Design review of a minibinder against an Actinomycetes beta helix protein

The target is a right-handed beta helix domain-containing protein from Actinomycetes, or possibly one domain of it.

Target sequence: MIDAKTIAGSLTVAAPNVTVSRSSIVGTVGVASGGSLTIKDTMIDAGNKEGTGLGETDFVAERVHIVGGNRSINCAEDCTVKDSYVHGQFKDLSGYYHESGIRMGMNSQILHNTIACDAPDVPPEAGCSAPLTGYGDFGPVQNNLIQNNLFKATPAWFCAYGGSSAGKPYSGQARNIRFIDNVFERGTTGKCGRGGPITDFDRNAPGNEWTGNTYDDGAVARP

Starting binder sequence: MKDPEKMTIEELEELFERLKEEFPRKIDDVAEVQRFMDQQGKSPKGLRLAVRRLEALLKILKKE

Predicted structure:
């Protein structure tokens, strides 16, 4: 158990049932194979460089605040993120790293969070991909519940990717991706991102659902 | 290419550095998979996930 600590450095969780609470971590938190983590009431600052604040499997995060890095949370498999705030991803002066808030993969619950990606564009291609991503590039995007979240308006084209991005190896295997009762900030574009609240969401994939999602003025947000 | 499951840590590091140099427009994908591979432990689940991600990355990069 790690409780009420200030840690300068990254944590690798290699044992089951590790807990972290009321802590401040300047570094990244990774759950290695065979580990599992409950982290709560904790701040993670992944720094002014590429990196994933919290990842990649077998964790529950509650009331976590993450800044820095290019990806705040990677939920590749078997994770829960609730009551948390991700934002403040690093500005990549090299011009190539894409940033995001939460990347969903398989078996995630993303519940009642404030999800942002607010890193600025840097040519030729650095900048936010979205507050929430899931493409089908490194594995199927399946069995994800995205419920009661606030998606902050973003400089990105979209506030979410829905698991079925064209040309990805696993894009045809999207299923059970459920966006329920989320609120999307309109922001300066009126649409959360430049082009909308979500892209690459296949409403015909088995079990995919888009229900009760609205803009912050109460209007219906459509996929 | 050598089976990723049989590569040493040094061989993997060299592979990822070469991929970052060859594919600068995919550097975030290369770095993300490298981080996931670096988290490999002793469980069959972790190894399976890591190999799957590396294979997908190489397929994506082949299209470049």
């Amino acid at each position: 158990m790690i409780d009420a600590k200030t840690i300068a450095g990254s944590l690798t969780v290699a044992a089951p049932n590790v807990t972290v609470s009321r802590s401040s971590i300047v570094g990244t938190v990774g759950v290695a194979s065979g580990g599992s983590l409950t982290i709560k009431d904790t701040m993670i600052d992944a720094g002014n460089k590429e990196g994933t604040g919290l990842g990649e499997t077998d964790f529950v995060a509650e009331r976590v605040h993450i800044v820095g890095g290019n990806r705040s949370i990677n939920c590749a498999e078997d994770c829960t993120v609730k009551d948390s705030y991700v934002h403040g991803q690093f500005k990549d002066l090299s011009g190539y790293y894409h940033e995001s808030g939460i990347r969903m993969g398989m078996n995630s619950q993303i519940l009642h969070n404030t999800i942002a990606c607010d890193a600025p564009d840097v040519p030729p291609e650095a900048g936010c991909s979205a507050p929430l991503t899931g493409y089908g590039d490194f594995g199927p995007v399946q069995n994800n519940l995205i419920q009661n979240n606030l998606f902050k308006a973003t400089p990105a084209w979209f506030c979410a990717y829905g698991g079925s991005s064209a040309g990805k190896p696993y894009s045809g295997q999207a299923r059970n991706i459920r966006f329920i009762d989320n609120v999307f900030e309109r922001g300066t574009t009126g649409k959360c991102g430049r082009g909308g609240p979500i892209t690459d969401f296949d409403r015909n994939a088995p079990g995919n659902e888009w229900t009760g999602n609205t803009y912050d003025d109460g209007a219906v947000a459509r996929p | 290419m050598k089976d990723p499951e049989k590569m040493t840590i040094e061989e993997l590091e060299e592979l990822f550095e070469r991929l970052k140099e060859e594919f600068p427009r995919k550097i975030d994908d290369v770095a993300e998979v490298q981080r996931f591979m670096d988290q490999q432990g002793k469980s069959p689940k972790g190894l399976r996930l890591a190999v799957r991600r590396l294979e997908a990355l190489l397929k994506i990069l082949k299209k470049e």

However plausible they seem, all structures and binding effects described here are computed predictions, not measurements.

If F23Y, A31S and R52K are applied to the starting binder, predicted binding rises sharply. Binder position 31 trades packing against target E50 for a hydrogen bond to target Y97. Binder K52 only grazes target Y170, where arginine packed, and position 23 stays off the interface. The new hydroxyl may help, but no substitution is tested alone. This mutant becomes the template, the base for further changes.

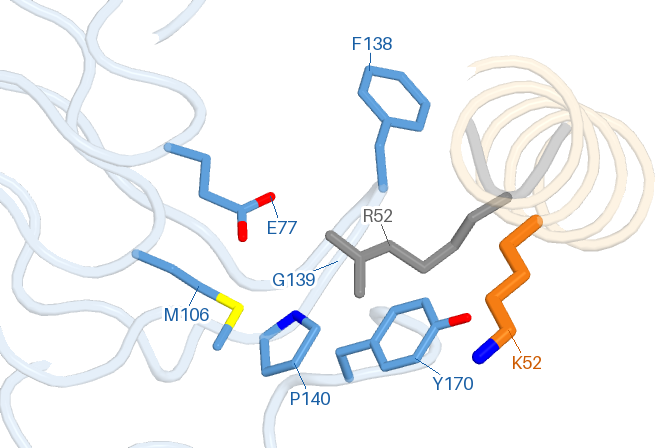
R52K near target E77, F138 and Y170, with the old side chain gray, the new one orange and target residues blue. Only one of the repeated predictions is pictured each time, with dashes for its possible hydrogen bonds; the text follows the consensus of the predictions, so the two can differ.

The A56D mutant is predicted to bind far less avidly than the template and is discarded. Binder A56, in helix 3, rests against target F138 and P169. The mutant cannot be placed reliably, but a larger, charged side chain probably suits this nonpolar patch poorly.

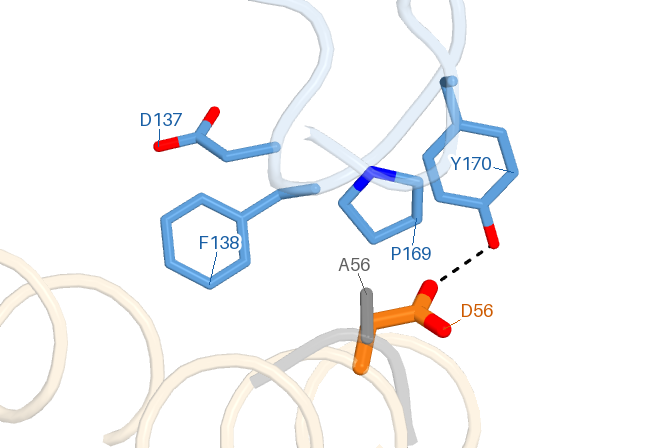
A56D with target D137, F138, P169 and Y170.

For Q40K, predicted affinity is flagged as up. In binder helix 2, lysine keeps glutamine's hydrogen bonds to target T57 and the V31 backbone, adding a backbone hydrogen bond with S33 and a salt bridge to D58. A positive charge near that acid plausibly explains the gain. The template takes K40.

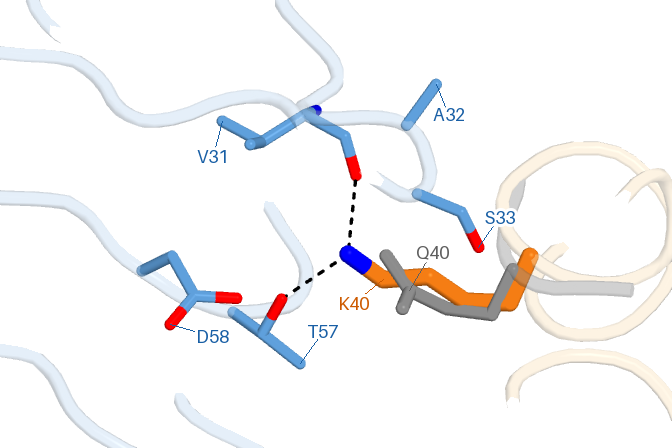
Q40K with target V31, S33, T57 and D58.

If K40E and R53Q are applied, predicted binding drops steeply, with no dependable pose, and the template stands. Binder E40 would bring a like charge toward target D58, while Q53 shortens a side chain that lies against target F138. Either could be responsible.

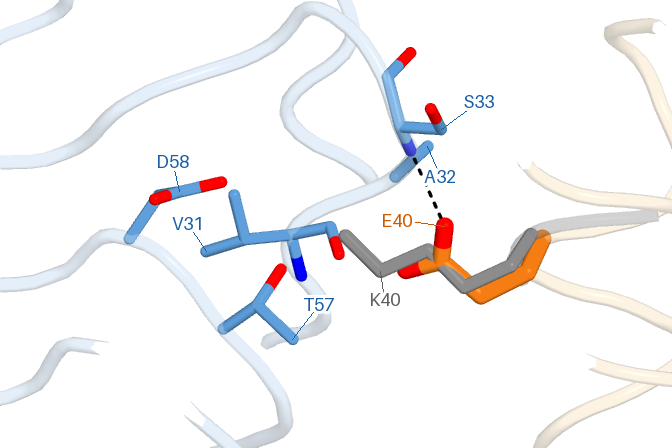
K40E with target V31, S33, T57 and D58.

The R25M mutant is expected to bind much less avidly than the template. In the binder loop before helix 2, methionine still touches target Y96 but loses arginine's packing and salt bridge with target E125. The charge pair appears to matter, and R25 stays.

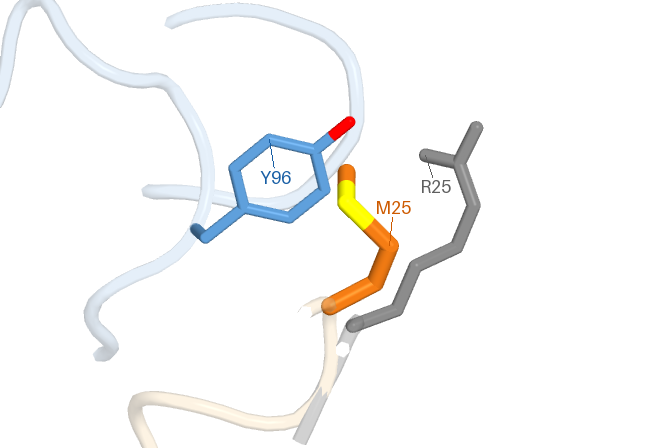
R25M beside target Y96, with the old binder laid onto the new pose.

E32N is flagged for lower predicted affinity. Binder E32, in helix 2, forms salt bridges with target R71 and R103 and a hydrogen bond with N74. Asparagine merely rests against target R71 and F138, suggesting that this basic patch wants glutamate's charge and reach. The template keeps E32.

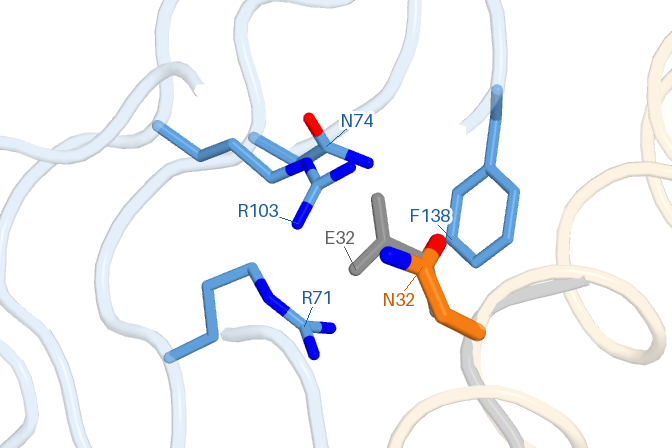
E32N with target R71, N74, R103 and F138.

If L57W is applied, binding is predicted to go down. Both side chains pack from binder helix 3 onto target F138, but with tryptophan, binder R25 loses its salt bridge to target E125. The bulky ring may shift how the binder sits, and it is not adopted.

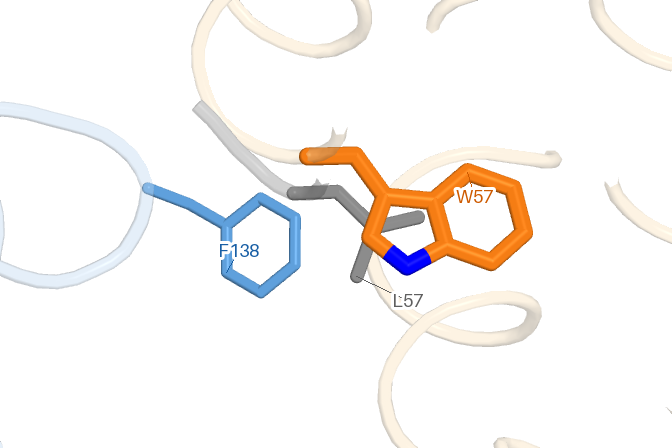
L57W beside target F138.

The K40V mutant is modelled as binding less avidly than the template, which keeps its lysine. Short, nonpolar valine makes no lasting contact, giving up the bonds to target V31, S33, T57 and D58. Binder Q39 also loses its backbone pairing with target S33. These losses probably explain the decline.

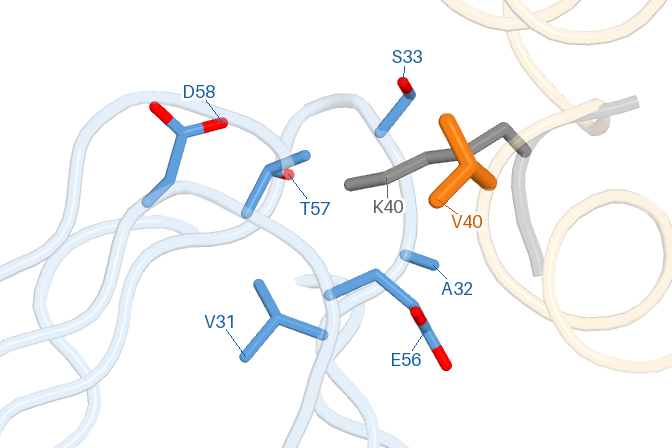
K40V with target V31, S33, T57 and D58.

For D38R with K59E, the predicted affinity flag is up. Binder position 38 has no stable target contact before or after, and position 59 lies against target P169 with either charge. The contacts do not explain the gain. Both substitutions enter the template.

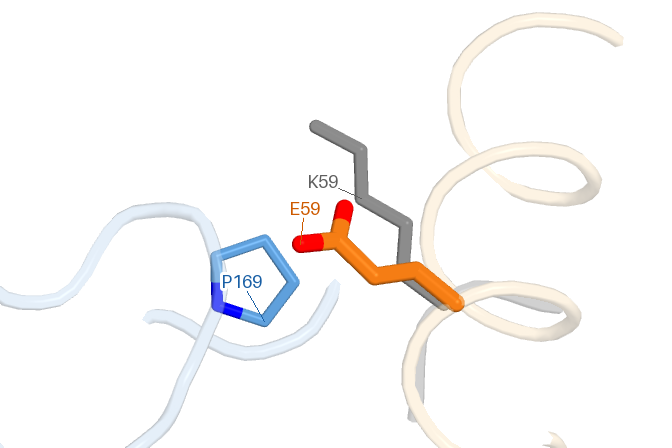
K59E beside target P169.

If K40N and S43H are applied, predicted binding falls. Binder N40 hydrogen bonds to target S33 but no longer reaches V31, T57 or D58. In the following binder loop, H43 replaces serine's hydrogen bond to target S33 with simple packing. Either loss could matter, and neither substitution is kept.

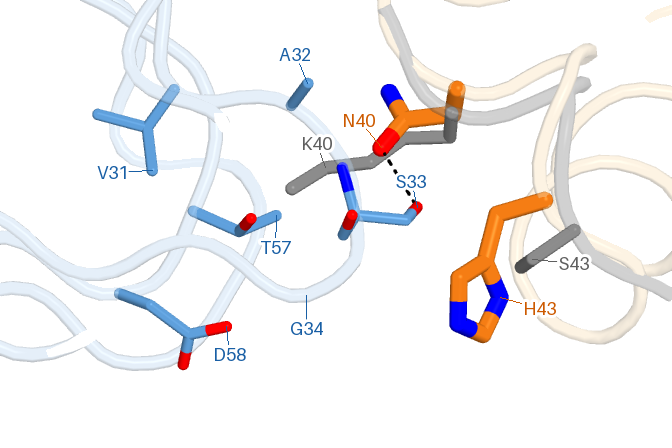
K40N and S43H with target V31, S33, T57 and D58.

The mutant combining E5K, E21K, L49R and L57F is expected to bind more avidly than the template, and replaces it. Binder R49 forms a salt bridge with target E77, where leucine had no steady contact. Binder F57 keeps leucine's packing against target F138, while positions 5 and 21 remain off the interface. Binder D28 loses its bonds to target N70 and R71. The new charge pair, or a ring smaller than tryptophan's, may help, but the effects cannot be separated.

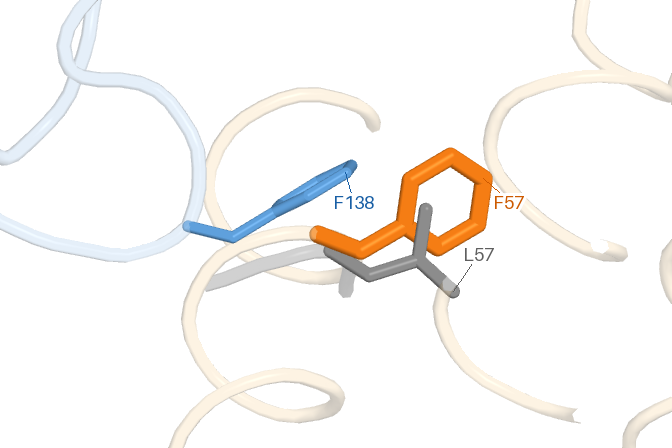
L57F beside target F138.

I60N is flagged for a large drop in predicted affinity and is rejected. Binder I60, late in helix 3, packs against target D137 and P169. Asparagine retains only P169, and binder A56 comes away from target F138. A hydrophobic side chain seems to keep this end of the helix seated.

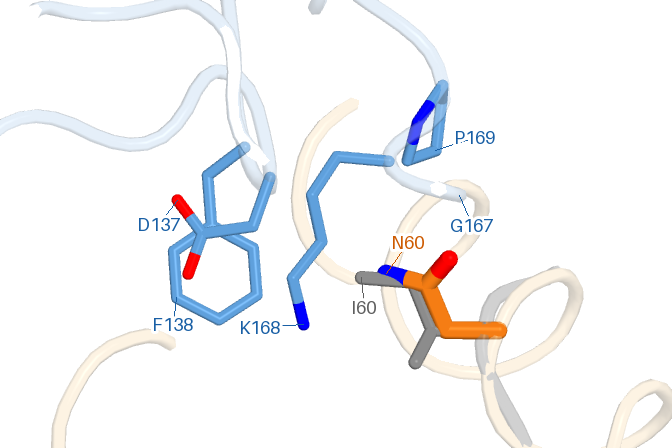
I60N with target D137, F138 and P169.

If R25G and R53L are applied, predicted binding falls sharply, and the template is unchanged. No reliable pose emerges, so the cause is uncertain. Glycine removes the side chain that engages target Y96 and E125, consistent with the R25M result, but leucine could also disturb packing against target F138.

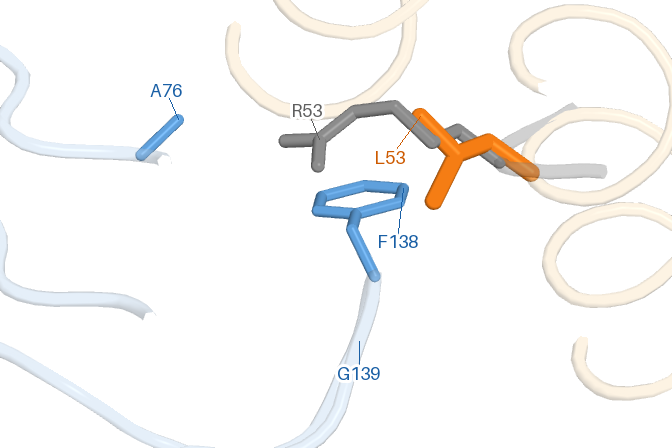
R53L with target A76, F138 and G139.

The mutant carrying P24M, E32K, V33I and E59F is predicted to bind far less avidly than the template and is dropped. It too lacks a trustworthy pose. Lysine facing target R71 and R103 is the obvious suspect, although binder positions 24, 33 and 59 also have contacts at stake, with target Y96, F138 and P169 respectively.

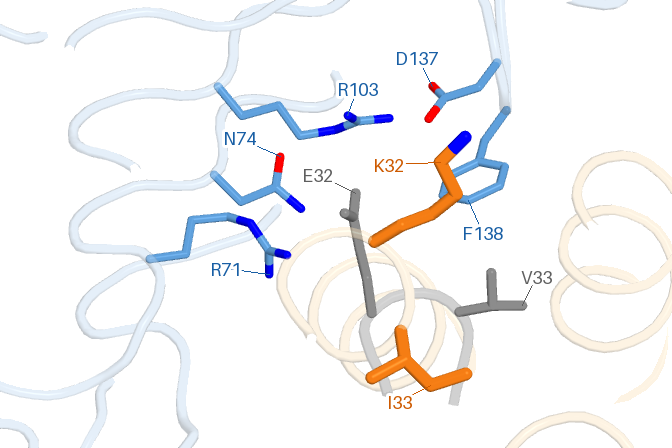
E32K and V33I laid onto the earlier design's pose, with target R71, N74, R103 and F138.

For S31I, Q39T and R53Y together, predicted affinity is flagged as far down. Binder I31 packs against target E50 and Y97 but cannot make serine's hydrogen bond. Binder T39 loses the backbone pairing with target S33, while Y53, like arginine, lies against target F138. The lost hydrogen bonds are a plausible cause, and the template stands.

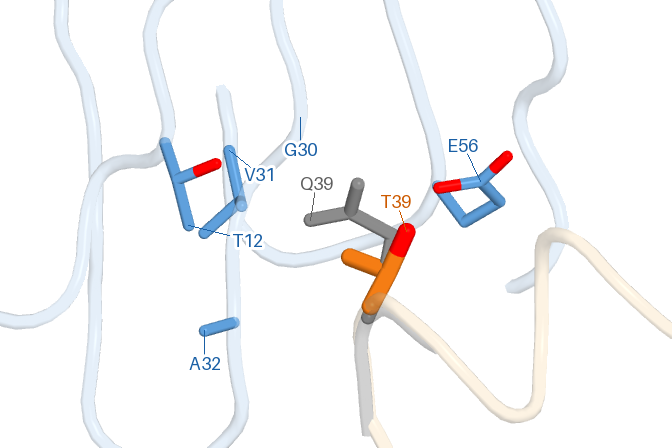
Q39T with target T12, G30, V31, A32 and E56.

If R35H, K40R and K52R are applied, predicted binding goes down greatly. Binder R35 pairs with target E56 and hydrogen bonds to the V29 and T52 backbones, whereas histidine bonds only to target E50. Binder R40 loses lysine's hydrogen bonds and just brushes target S33. Binder R52 gains a salt bridge to target E77 and packing against Y170, apparently too little to compensate. None is kept.

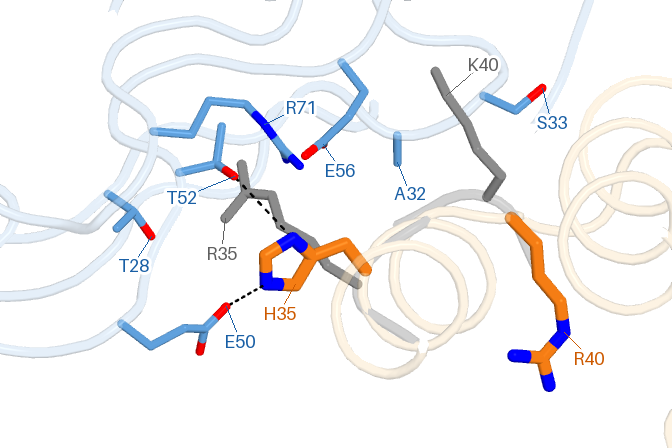
R35H and K40R with target S33, E50, T52 and E56.

The best design overall carries E5K, E21K, F23Y, A31S, D38R, Q40K, L49R, R52K, L57F and K59E. It is predicted to bind far better than the starting binder, and its interface is modelled with confidence.

Final binder sequence: MKDPKKMTIEELEELFERLKKEYPRKIDDVSEVQRFMRQKGKSPKGLRRAVKRLEAFLEILKKE

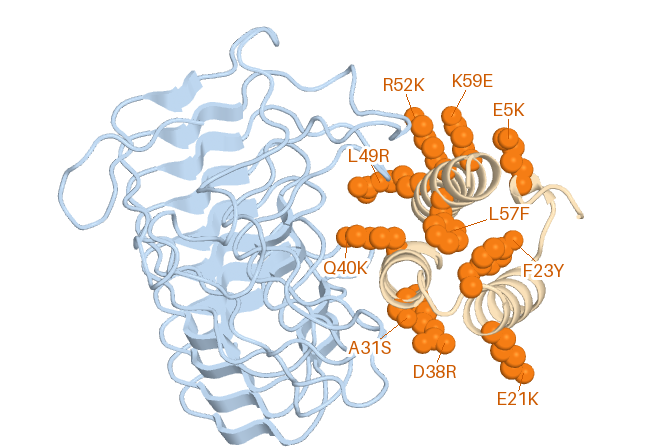
The whole final complex, with the target pale blue, the binder pale orange and side chains that differ from the start as orange spheres.

The predictions favor long, charged binder side chains matched to the target's polar patches. Single substitutions support R25 against target E125, E32 against target R71 and R103, and K40 beside target V31, S33 and T57. Lysine's hydrogen bonding seems to matter beyond its charge, since arginine does not reproduce it and the salt bridge to target D58 is absent from the final model. Binder S31, R35, Q39 and R49 supply further polar bonds, though their support comes only from combined substitutions.

Against target F138 and P169, the predictions favor a small residue at binder position 56, a hydrophobic one at 60, and leucine or phenylalanine over tryptophan at 57. Binder R53 is prudent to keep, although it is never changed alone. The binder changes to avoid are removing or reversing the charges at 25, 32 and 40, and putting acidic or polar side chains at 56 and 60.